Engineer: The target is a DUF2190 domain-containing protein: MNIPGLITCHKAEVALAARRMVTHGTVPDEITLAVDGSKLIIGVTTLVAASVGEPADVVRSQLTPVIYGGDVVAGDPLTADADGRAIPATAGQFYLGFAEYDGVEDDLGSVWIAPGKLPAASGG

The starting minibinder is: MIEIDFEKLVEEDEDYPDKFMDELSRKMEEYANENPEISPEEMIENYQYNEERMMEELRERGLL

Predicted complex (target, then binder):
Amino acid sequence: MNIPGLITCHKAEVALAARRMVTHGTVPDEITLAVDGSKLIIGVTTLVAASVGEPADVVRSQLTPVIYGGDVVAGDPLTADADGRAIPATAGQFYLGFAEYDGVEDDLGSVWIAPGKLPAASGG
Amino acid sequence: MIEIDFEKLVEEDEDYPDKFMDELSRKMEEYANENPEISPEEMIENYQYNEERMMEELRERGLL
Repeated sequence: MNIPGLITCHKAEVALAARRMVTHGTVPDEITLAVDGSKLIIGVTTLVAASVGEPADVVRSQLTPVIYGGDVVAGDPLTADADGRAIPATAGQFYLGFAEYDGVEDDLGSVWIAPGKLPAASGG
Repeated sequence: MIEIDFEKLVEEDEDYPDKFMDELSRKMEEYANENPEISPEEMIENYQYNEERMMEELRERGLL
């Protein structure tokens, strides 16, 4: 029997809206908004927003809803925009996972969590 | 393959699966930065392998 997806709990360094991508904060037990693909993205906040300094739950595995930040095609590797919304990743960026279905900006989309980094562009 | 020493993490803070997942994420970032040619498939395998190892340890300890 498989356990449902993992959710971890961390103190929010900044206010975190629902269904936004997050990354590690400046201290070990904190998280902050993911704002680009320069660092590993660890998961997505739940339906419950968190204020600064409050506990925030983060979905770390399996399939979870995430707000899209632009046009997304199913299968796209998803990284963060400046507001923690999911956008297609480009070469050399960290991504949280892969889009389950197409969508447009501000749609409640879906990501299959499989964190990684896209290879740098060929030829350098 | 990324390897997390879950026995050490459990000894130091034994009721903290959150700490395991955070360490996994930090090591994945480090590994990807050190290995820019790594394929997405290898990253997926590393994440899934380590998550499964953590879940098995929790089951063995009766925490699930």

Analyst: Every structure and binding effect here is a computed prediction, presumably a reasonable guess, and none is a measurement.

Engineer: The first step changes binder Asp18 to Met, Asp22 to Pro and Arg26 to Ile. Asp18 and Arg26 hydrogen-bond to the target backbone at Cys9 and Pro28, and Asp22 forms a salt bridge with target Arg60. How would this change engagement?

Analyst: It weakens predicted engagement, and no reliable pose emerges. All three polar side chains are gone, and proline may also disrupt the first helix.

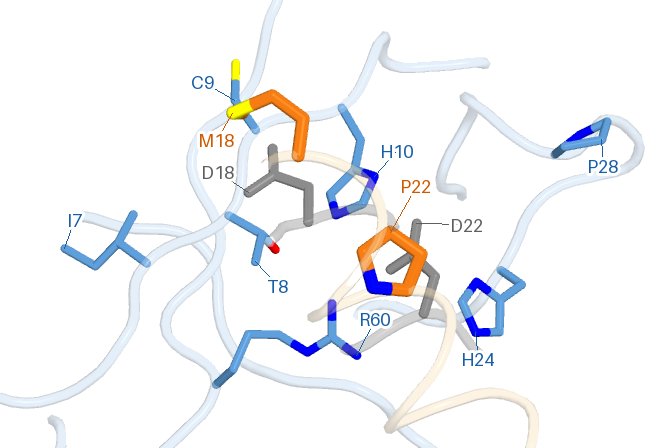
Asp22 to Pro and Asp18 to Met on the earlier pose, with old side chains gray, new ones orange and target residues, including Cys9 and Arg60, blue. These views use one predicted model apiece and draw its polar contacts as dashes; the discussion ignores those that don't recur across predictions.

Engineer: Binder Met21 rests against target Leu6, Thr8 and Arg60, and binder Asn33 hydrogen-bonds to target Lys117. Will Met21 to Gln with Asn33 to Trp let the binder engage more strongly?

Analyst: No, less strongly, by prediction, and its placement is uncertain. Glutamine may be too polar beside Leu6, while tryptophan cannot accept the lysine's hydrogen bond as asparagine does.

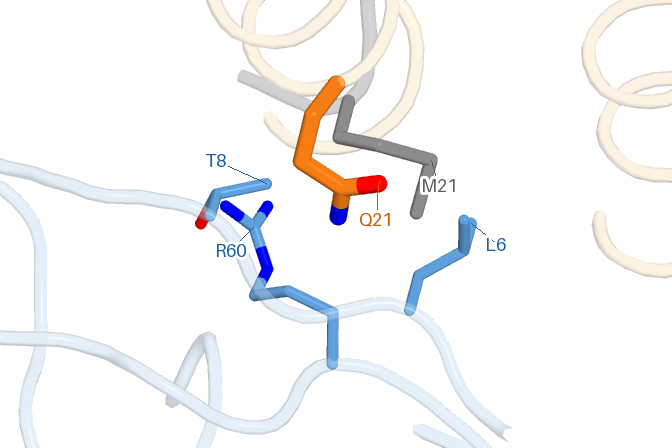
Met21 to Gln on the earlier pose, near target Leu6, Thr8 and Arg60.

Engineer: The binder's loop residues Pro36 and Ile38 only graze the target around Pro119. Would poorer binding be expected from Pro36 to Glu with Ile38 to Gly?

Analyst: Yes, weaker binding is predicted, with no dependable pose. Little contact is at stake, so perhaps the loop between the helices becomes too flexible.

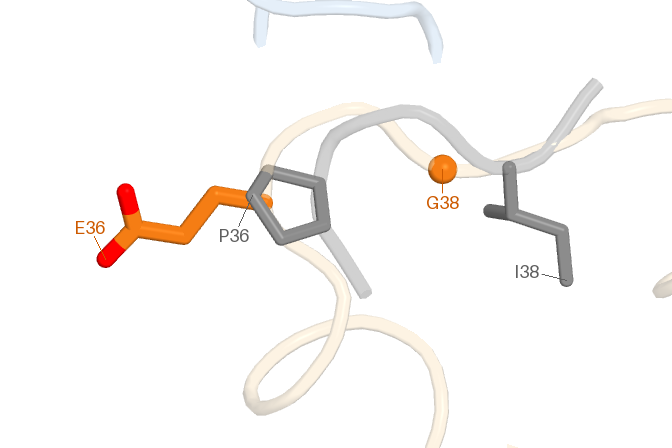
Ile38 to Gly and Pro36 to Glu in the binder.

Engineer: Next come Glu29 to Asn, Pro36 to Val and Glu51 to Ser. Glu29 lies against target Lys39, Leu40 and Phe94, while Glu51 touches target Leu6 and hydrogen-bonds to target Ser61. Stronger or weaker?

Analyst: Weaker, as modelled, and the new contacts are unresolved. The shorter side chains at 29 and 51 may not reach their partners.

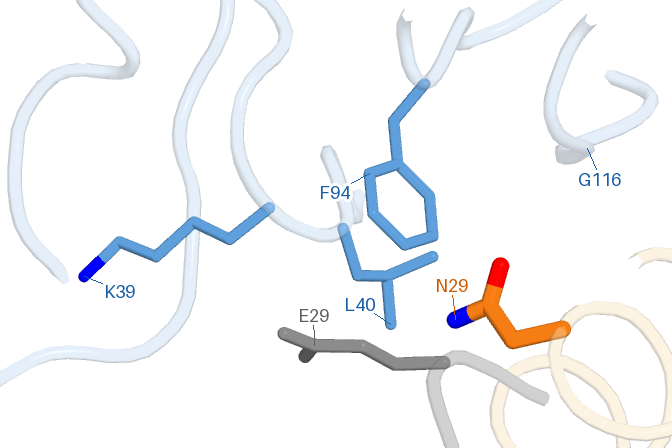
Glu29 to Asn near target Lys39, Leu40 and Phe94.

Engineer: Binder Pro40 brushes target Tyr95, and binder Tyr47 touches target Pro115 and hydrogen-bonds to the backbone of target Arg60. Is Pro40 to Ser with Tyr47 to Pro bad news?

Analyst: Yes, predicted binding suffers, and no clear pose appears. Proline at 47 removes an aromatic ring and probably distorts the second helix.

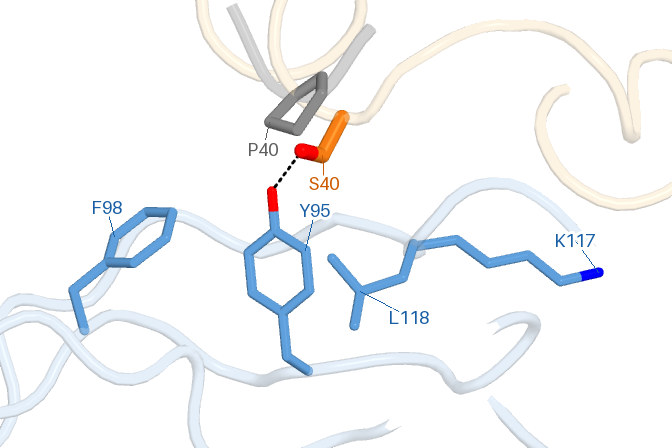
Pro40 to Ser near target Tyr95 and Phe98.

Engineer: How would Glu29 to Asp, Asn33 to Glu and Tyr47 to Phe change engagement? The old residues contact target Phe94, Lys117 and Pro115, respectively.

Analyst: They are predicted to weaken it, so the starting design stays. Without a trustworthy pose, it is unclear which change is responsible.

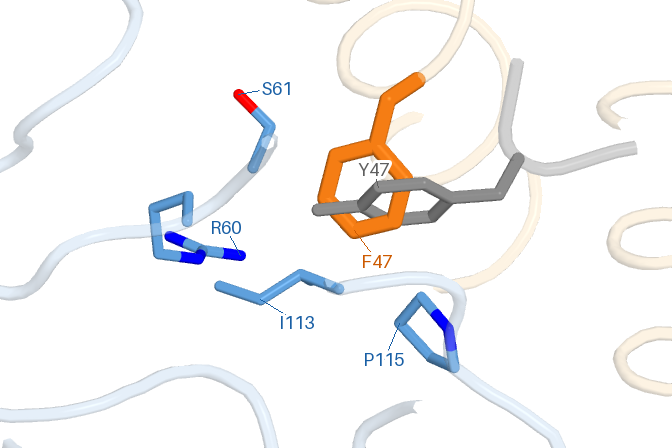
Tyr47 to Phe near target Arg60, Ile113 and Pro115.

Engineer: Will Tyr47 to Phe with Glu51 to Leu let it engage more strongly? The old side chains hydrogen-bond to target Arg60 and Ser61.

Analyst: Yes, more strongly in the prediction, and this becomes the best design so far. Phe47 settles against target Ile113, Ala114 and Pro115, and Leu51 against target Leu6. These nonpolar surfaces seem to suit hydrophobic partners, though neither change is isolated. The previous setback may therefore have come from position 29 or 33.

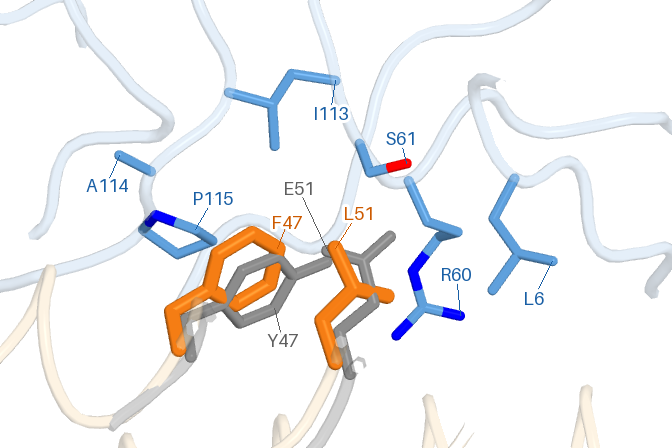
Tyr47 to Phe and Glu51 to Leu near target Leu6, Ile113, Ala114 and Pro115.

Engineer: On that design, take Asp18 to Thr, Pro36 to Asp and Met54 to Trp. Asp18 contacts target Thr8 and Cys9, Pro36 skims target Pro119 and Ala120, and Met54 touches target Leu6. Would poorer binding be expected?

Analyst: No, comparable binding is expected, and the changes are not kept. Thr18 retains Thr8 but loses the Cys9 bond, and Trp54 has no lasting contact. A new salt bridge from binder Lys19 to target Asp29 may compensate.

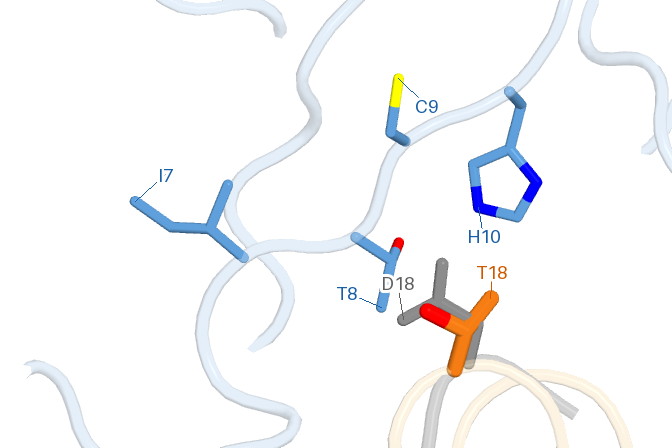
Asp18 to Thr near target Thr8 and Cys9.

Engineer: Now Glu29 to Val, Ala32 to Trp and Ile44 to Leu. Glu29 hydrogen-bonds to the backbone of target Leu40, Ala32 sits against target Phe94 and Lys117, and Ile44 against target Phe98. Stronger or weaker than the best design so far?

Analyst: Far weaker, by prediction, with no settled pose. Valine's side chain cannot make that bond, and tryptophan may not fit where alanine sits.

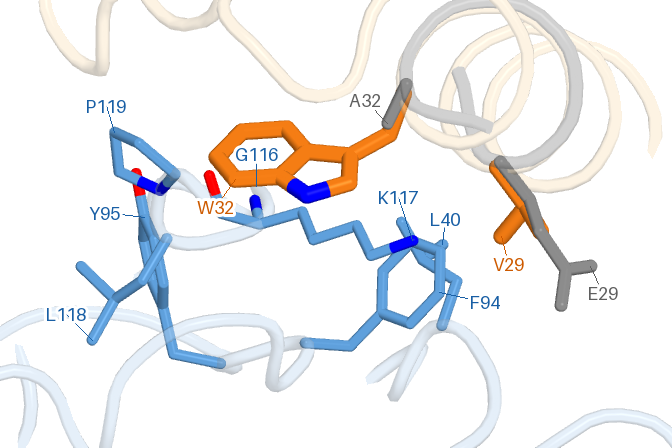
Glu29 to Val and Ala32 to Trp on the earlier pose, near target Leu40, Phe94 and Lys117.

Engineer: Is Pro40 to Ser with Phe47 to Pro bad news? Pro40 lightly touches target Tyr95, Phe98 and Pro119, and Phe47 covers target Ile113 through Pro115.

Analyst: Yes, modelled binding suffers badly, and the binder cannot be placed reliably. As before, proline at 47 likely costs both ring packing and helix shape.

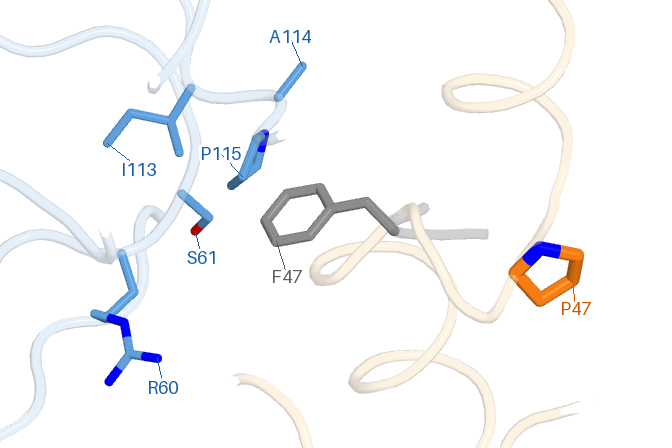
Phe47 to Pro on the earlier pose, near target Ile113, Ala114 and Pro115.

Engineer: How would Asp18 to Thr with Pro40 to Val change engagement? Asp18 still contacts target Thr8 and Cys9, and Pro40 just reaches target Tyr95 and Phe98.

Analyst: The pair strengthens predicted engagement and is carried forward. Thr18 rests on Thr8, and Val40 now presses against both aromatic rings. That hydrophobic fit is the likelier cause, since Thr18 also appeared in a neutral step, but valine is not tested alone.

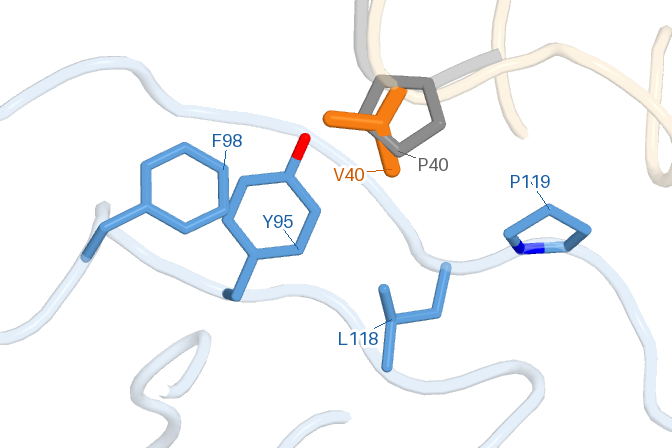
Pro40 to Val near target Tyr95 and Phe98.

Engineer: Will Thr18 to His, Ser25 to His and Pro36 to Phe let it engage more strongly? Thr18 touches target Thr8, Ser25 touches target His24 and hydrogen-bonds to target Arg60, and Pro36 shares a backbone hydrogen bond with target Ala120.

Analyst: No, far less strongly, as computed, and no convincing pose remains. All three add bulk, and histidine may crowd the site where the small serine meets Arg60.

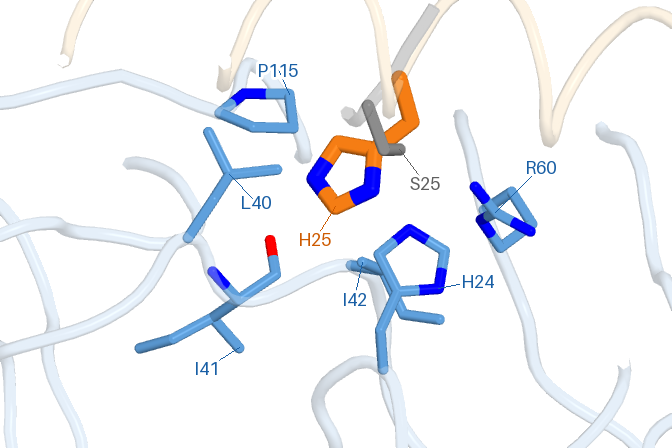
Ser25 to His on the earlier pose, near target His24, Leu40 and Arg60.

Engineer: Would poorer binding be expected from Tyr16 to Met, Pro17 to Ile and Ile38 to Val? Tyr16 has no consistent contact, Pro17 grazes target Leu6, and Ile38 grazes target Lys117 and Pro119.

Analyst: No, better binding is expected, and all three are kept. Their own contacts remain faint or absent, but binder Met21 regains a contact with target Thr8 that was lost when Thr18 and Val40 arrived. Replacing proline may steady the first helix.

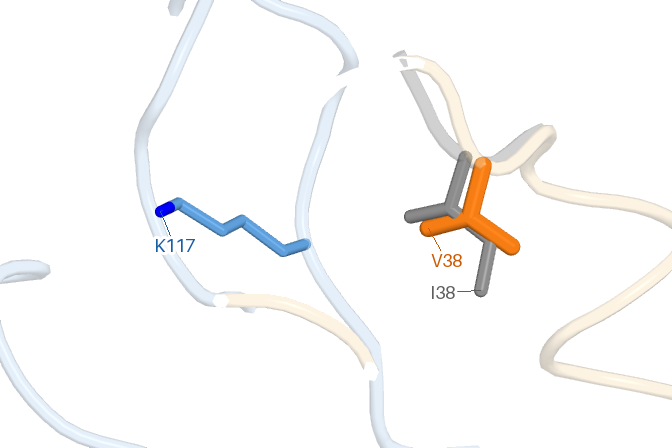
Ile38 to Val near target Lys117.

Engineer: Next are Ile17 to Pro, Asp22 to Asn and Asn33 to Asp. Ile17 skims target Leu6 and Thr8, Asp22 pairs with target Arg60, and Asn33 contacts target Phe94 and Lys117. Stronger or weaker?

Analyst: Much weaker in the prediction. Pro17 loses contact, and Asn22 holds Arg60 by a hydrogen bond in place of the salt bridge. Asp33 gains a salt bridge to Lys117 but leaves Phe94. The charge at 22 may matter, as may proline's return to the helix.

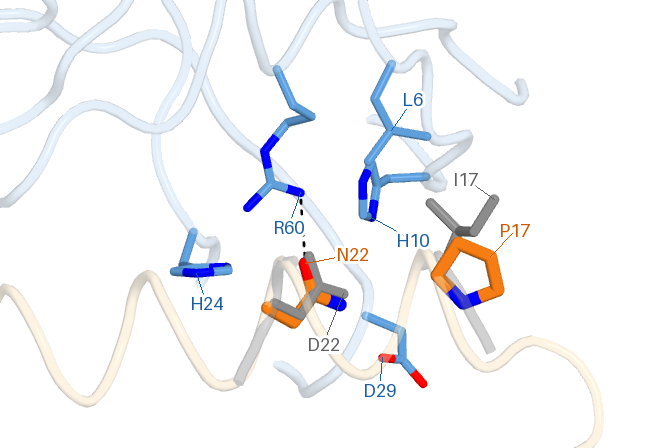
Asp22 to Asn and Ile17 to Pro near target Leu6, His24 and Arg60.

Engineer: Are Glu29 to Phe, Val40 to Trp and Phe47 to Lys bad news? Glu29 meets target Leu40 and Phe94, Val40 meets target Tyr95 and Phe98, and Phe47 meets target Ile113 through Pro115.

Analyst: Yes, expected binding suffers greatly, and the pose is uncertain. Lysine would put a charge on a nonpolar patch, phenylalanine forfeits the hydrogen bond to Leu40, and tryptophan may be too large.

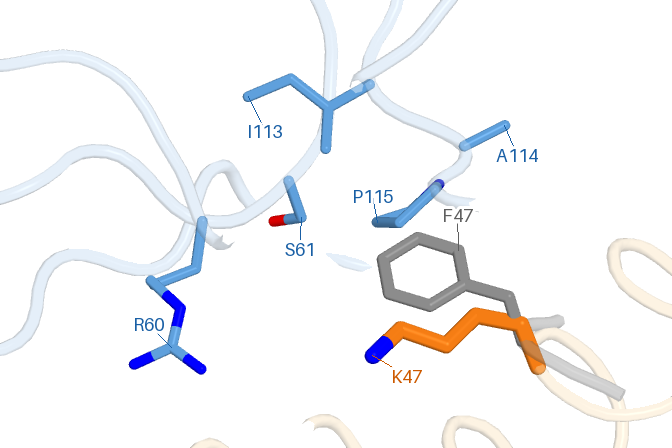
Phe47 to Lys on the earlier pose, near target Ile113, Ala114 and Pro115.

Engineer: How would Lys8 to Glu, Val10 to Pro and Glu11 to Asp change engagement? These binder loop residues make no sustained contact with the target.

Analyst: They strengthen modelled engagement and are carried forward, although the new residues also stay off the target. Binder Leu51 picks up target Ser61 and binder Met55 picks up target Leu6, while other contacts lapse, including binder Asn33 with target Phe94. The contacts do not clearly explain the gain.

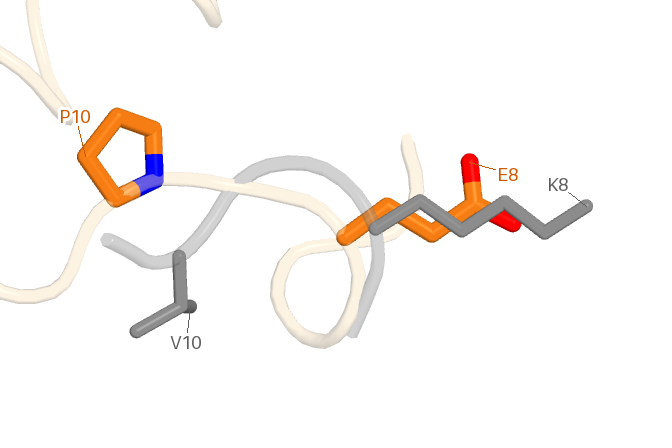
Lys8 to Glu and Val10 to Pro in the binder.

Engineer: Will Met21 to Leu, Asp22 to Tyr and Arg26 to Ser let it engage more strongly? Met21 spans target Leu6, Thr8 and Arg60, Asp22 pairs with that arginine, and both Asp22 and Arg26 touch target His24.

Analyst: No, far less strongly, by prediction. Leu21 loses Thr8, Ser26 loses contact, and Tyr22 lies against target His24 and Pro28 with no salt bridge. The new packing apparently cannot cover those losses.

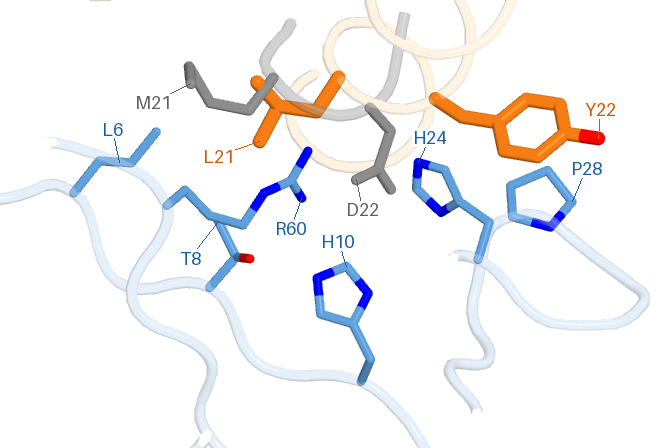
Met21 to Leu and Asp22 to Tyr near target Thr8, His24, Pro28 and Arg60.

Engineer: Would poorer binding be expected from Met21 to Leu with Asn33 to Asp? Met21 has those same partners, and Asn33 hydrogen-bonds to target Lys117.

Analyst: Yes, much weaker binding is predicted, even though Asp33 forms a salt bridge with Lys117. Leu21 again misses target Thr8, suggesting that methionine's longer reach matters. Each change has appeared in another poor variant, so either could be responsible.

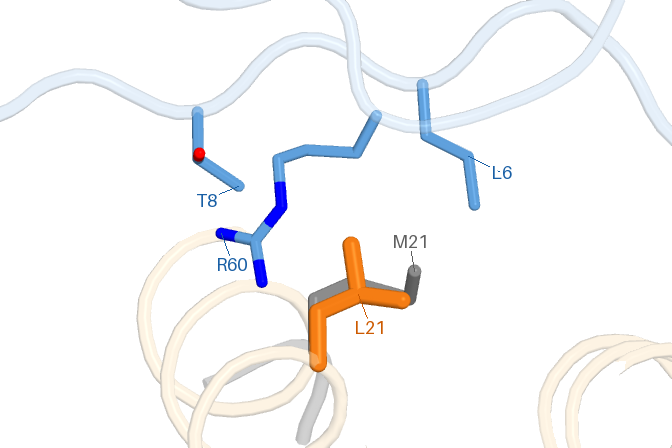
Met21 to Leu near target Leu6, Thr8 and Arg60.

Engineer: Consider Met28 to Arg, Leu51 to Phe and Leu58 to Pro. Met28 brushes target Leu40 and Pro115, Leu51 rests on target Ser61, and Leu58 grazes target Leu6. Stronger or weaker?

Analyst: Far weaker, as modelled, and the binder sits differently. Arg28 touches target Pro55 and forms a salt bridge with target Asp57, Phe51 meets target Ile7, and Pro58 has no stable contact. Added charge, added bulk or a disturbed helix could each disfavor the earlier pose.

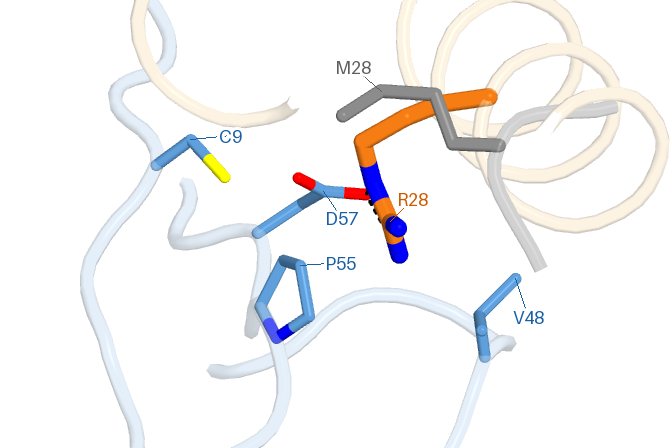
Met28 to Arg near target Pro55 and Asp57, with the old binder laid onto the new pose.

Engineer: Which design is best overall?

Analyst: It carries Lys8 to Glu, Val10 to Pro, Glu11 to Asp, Tyr16 to Met, Pro17 to Ile, Asp18 to Thr, Ile38 to Val, Pro40 to Val, Tyr47 to Phe and Glu51 to Leu. It is predicted to bind far better than the start, with a confidently modelled interface: MIEIDFEELPDEDEDMITKFMDELSRKMEEYANENPEVSVEEMIENFQYNLERMMEELRERGLL

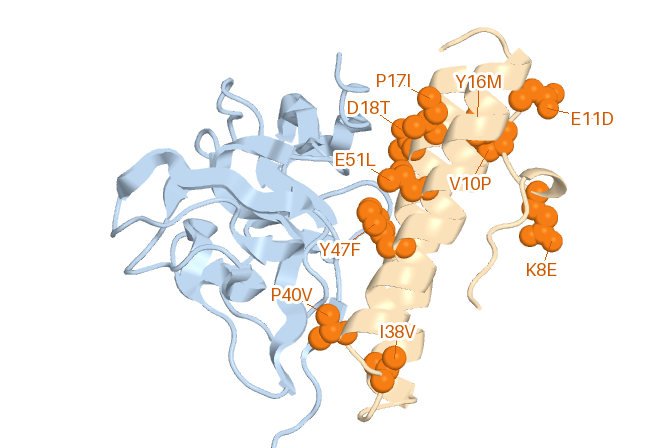
The final complex, with the target pale blue, the binder pale orange and side chains that differ from the start as orange spheres.

Engineer: What does this target want from a binder?

Analyst: The changes came in groups, so individual preferences are inferred. On the binder's first helix, the predictions favor a long, flexible Met21 across target Leu6, Thr8 and Arg60, with an acidic Asp22 and a small, polar Ser25 holding that arginine. Further along, they favor Glu29 bonding to the backbone of target Leu40, a small Ala32 against target Phe94, and a neutral Asn33 at target Lys117.

On the second helix, they favor hydrophobic side chains: Val40 and Ile44 at the patch formed by target Tyr95 and Phe98, Phe47 on target Ile113 through Pro115, and Leu51 and Met55 by target Ser61 and Leu6. They disfavor proline within the helices, bulk at binder positions 25 and 32, charge at 47, and losing the charge at 22. A new salt bridge elsewhere is no assurance of better predicted binding.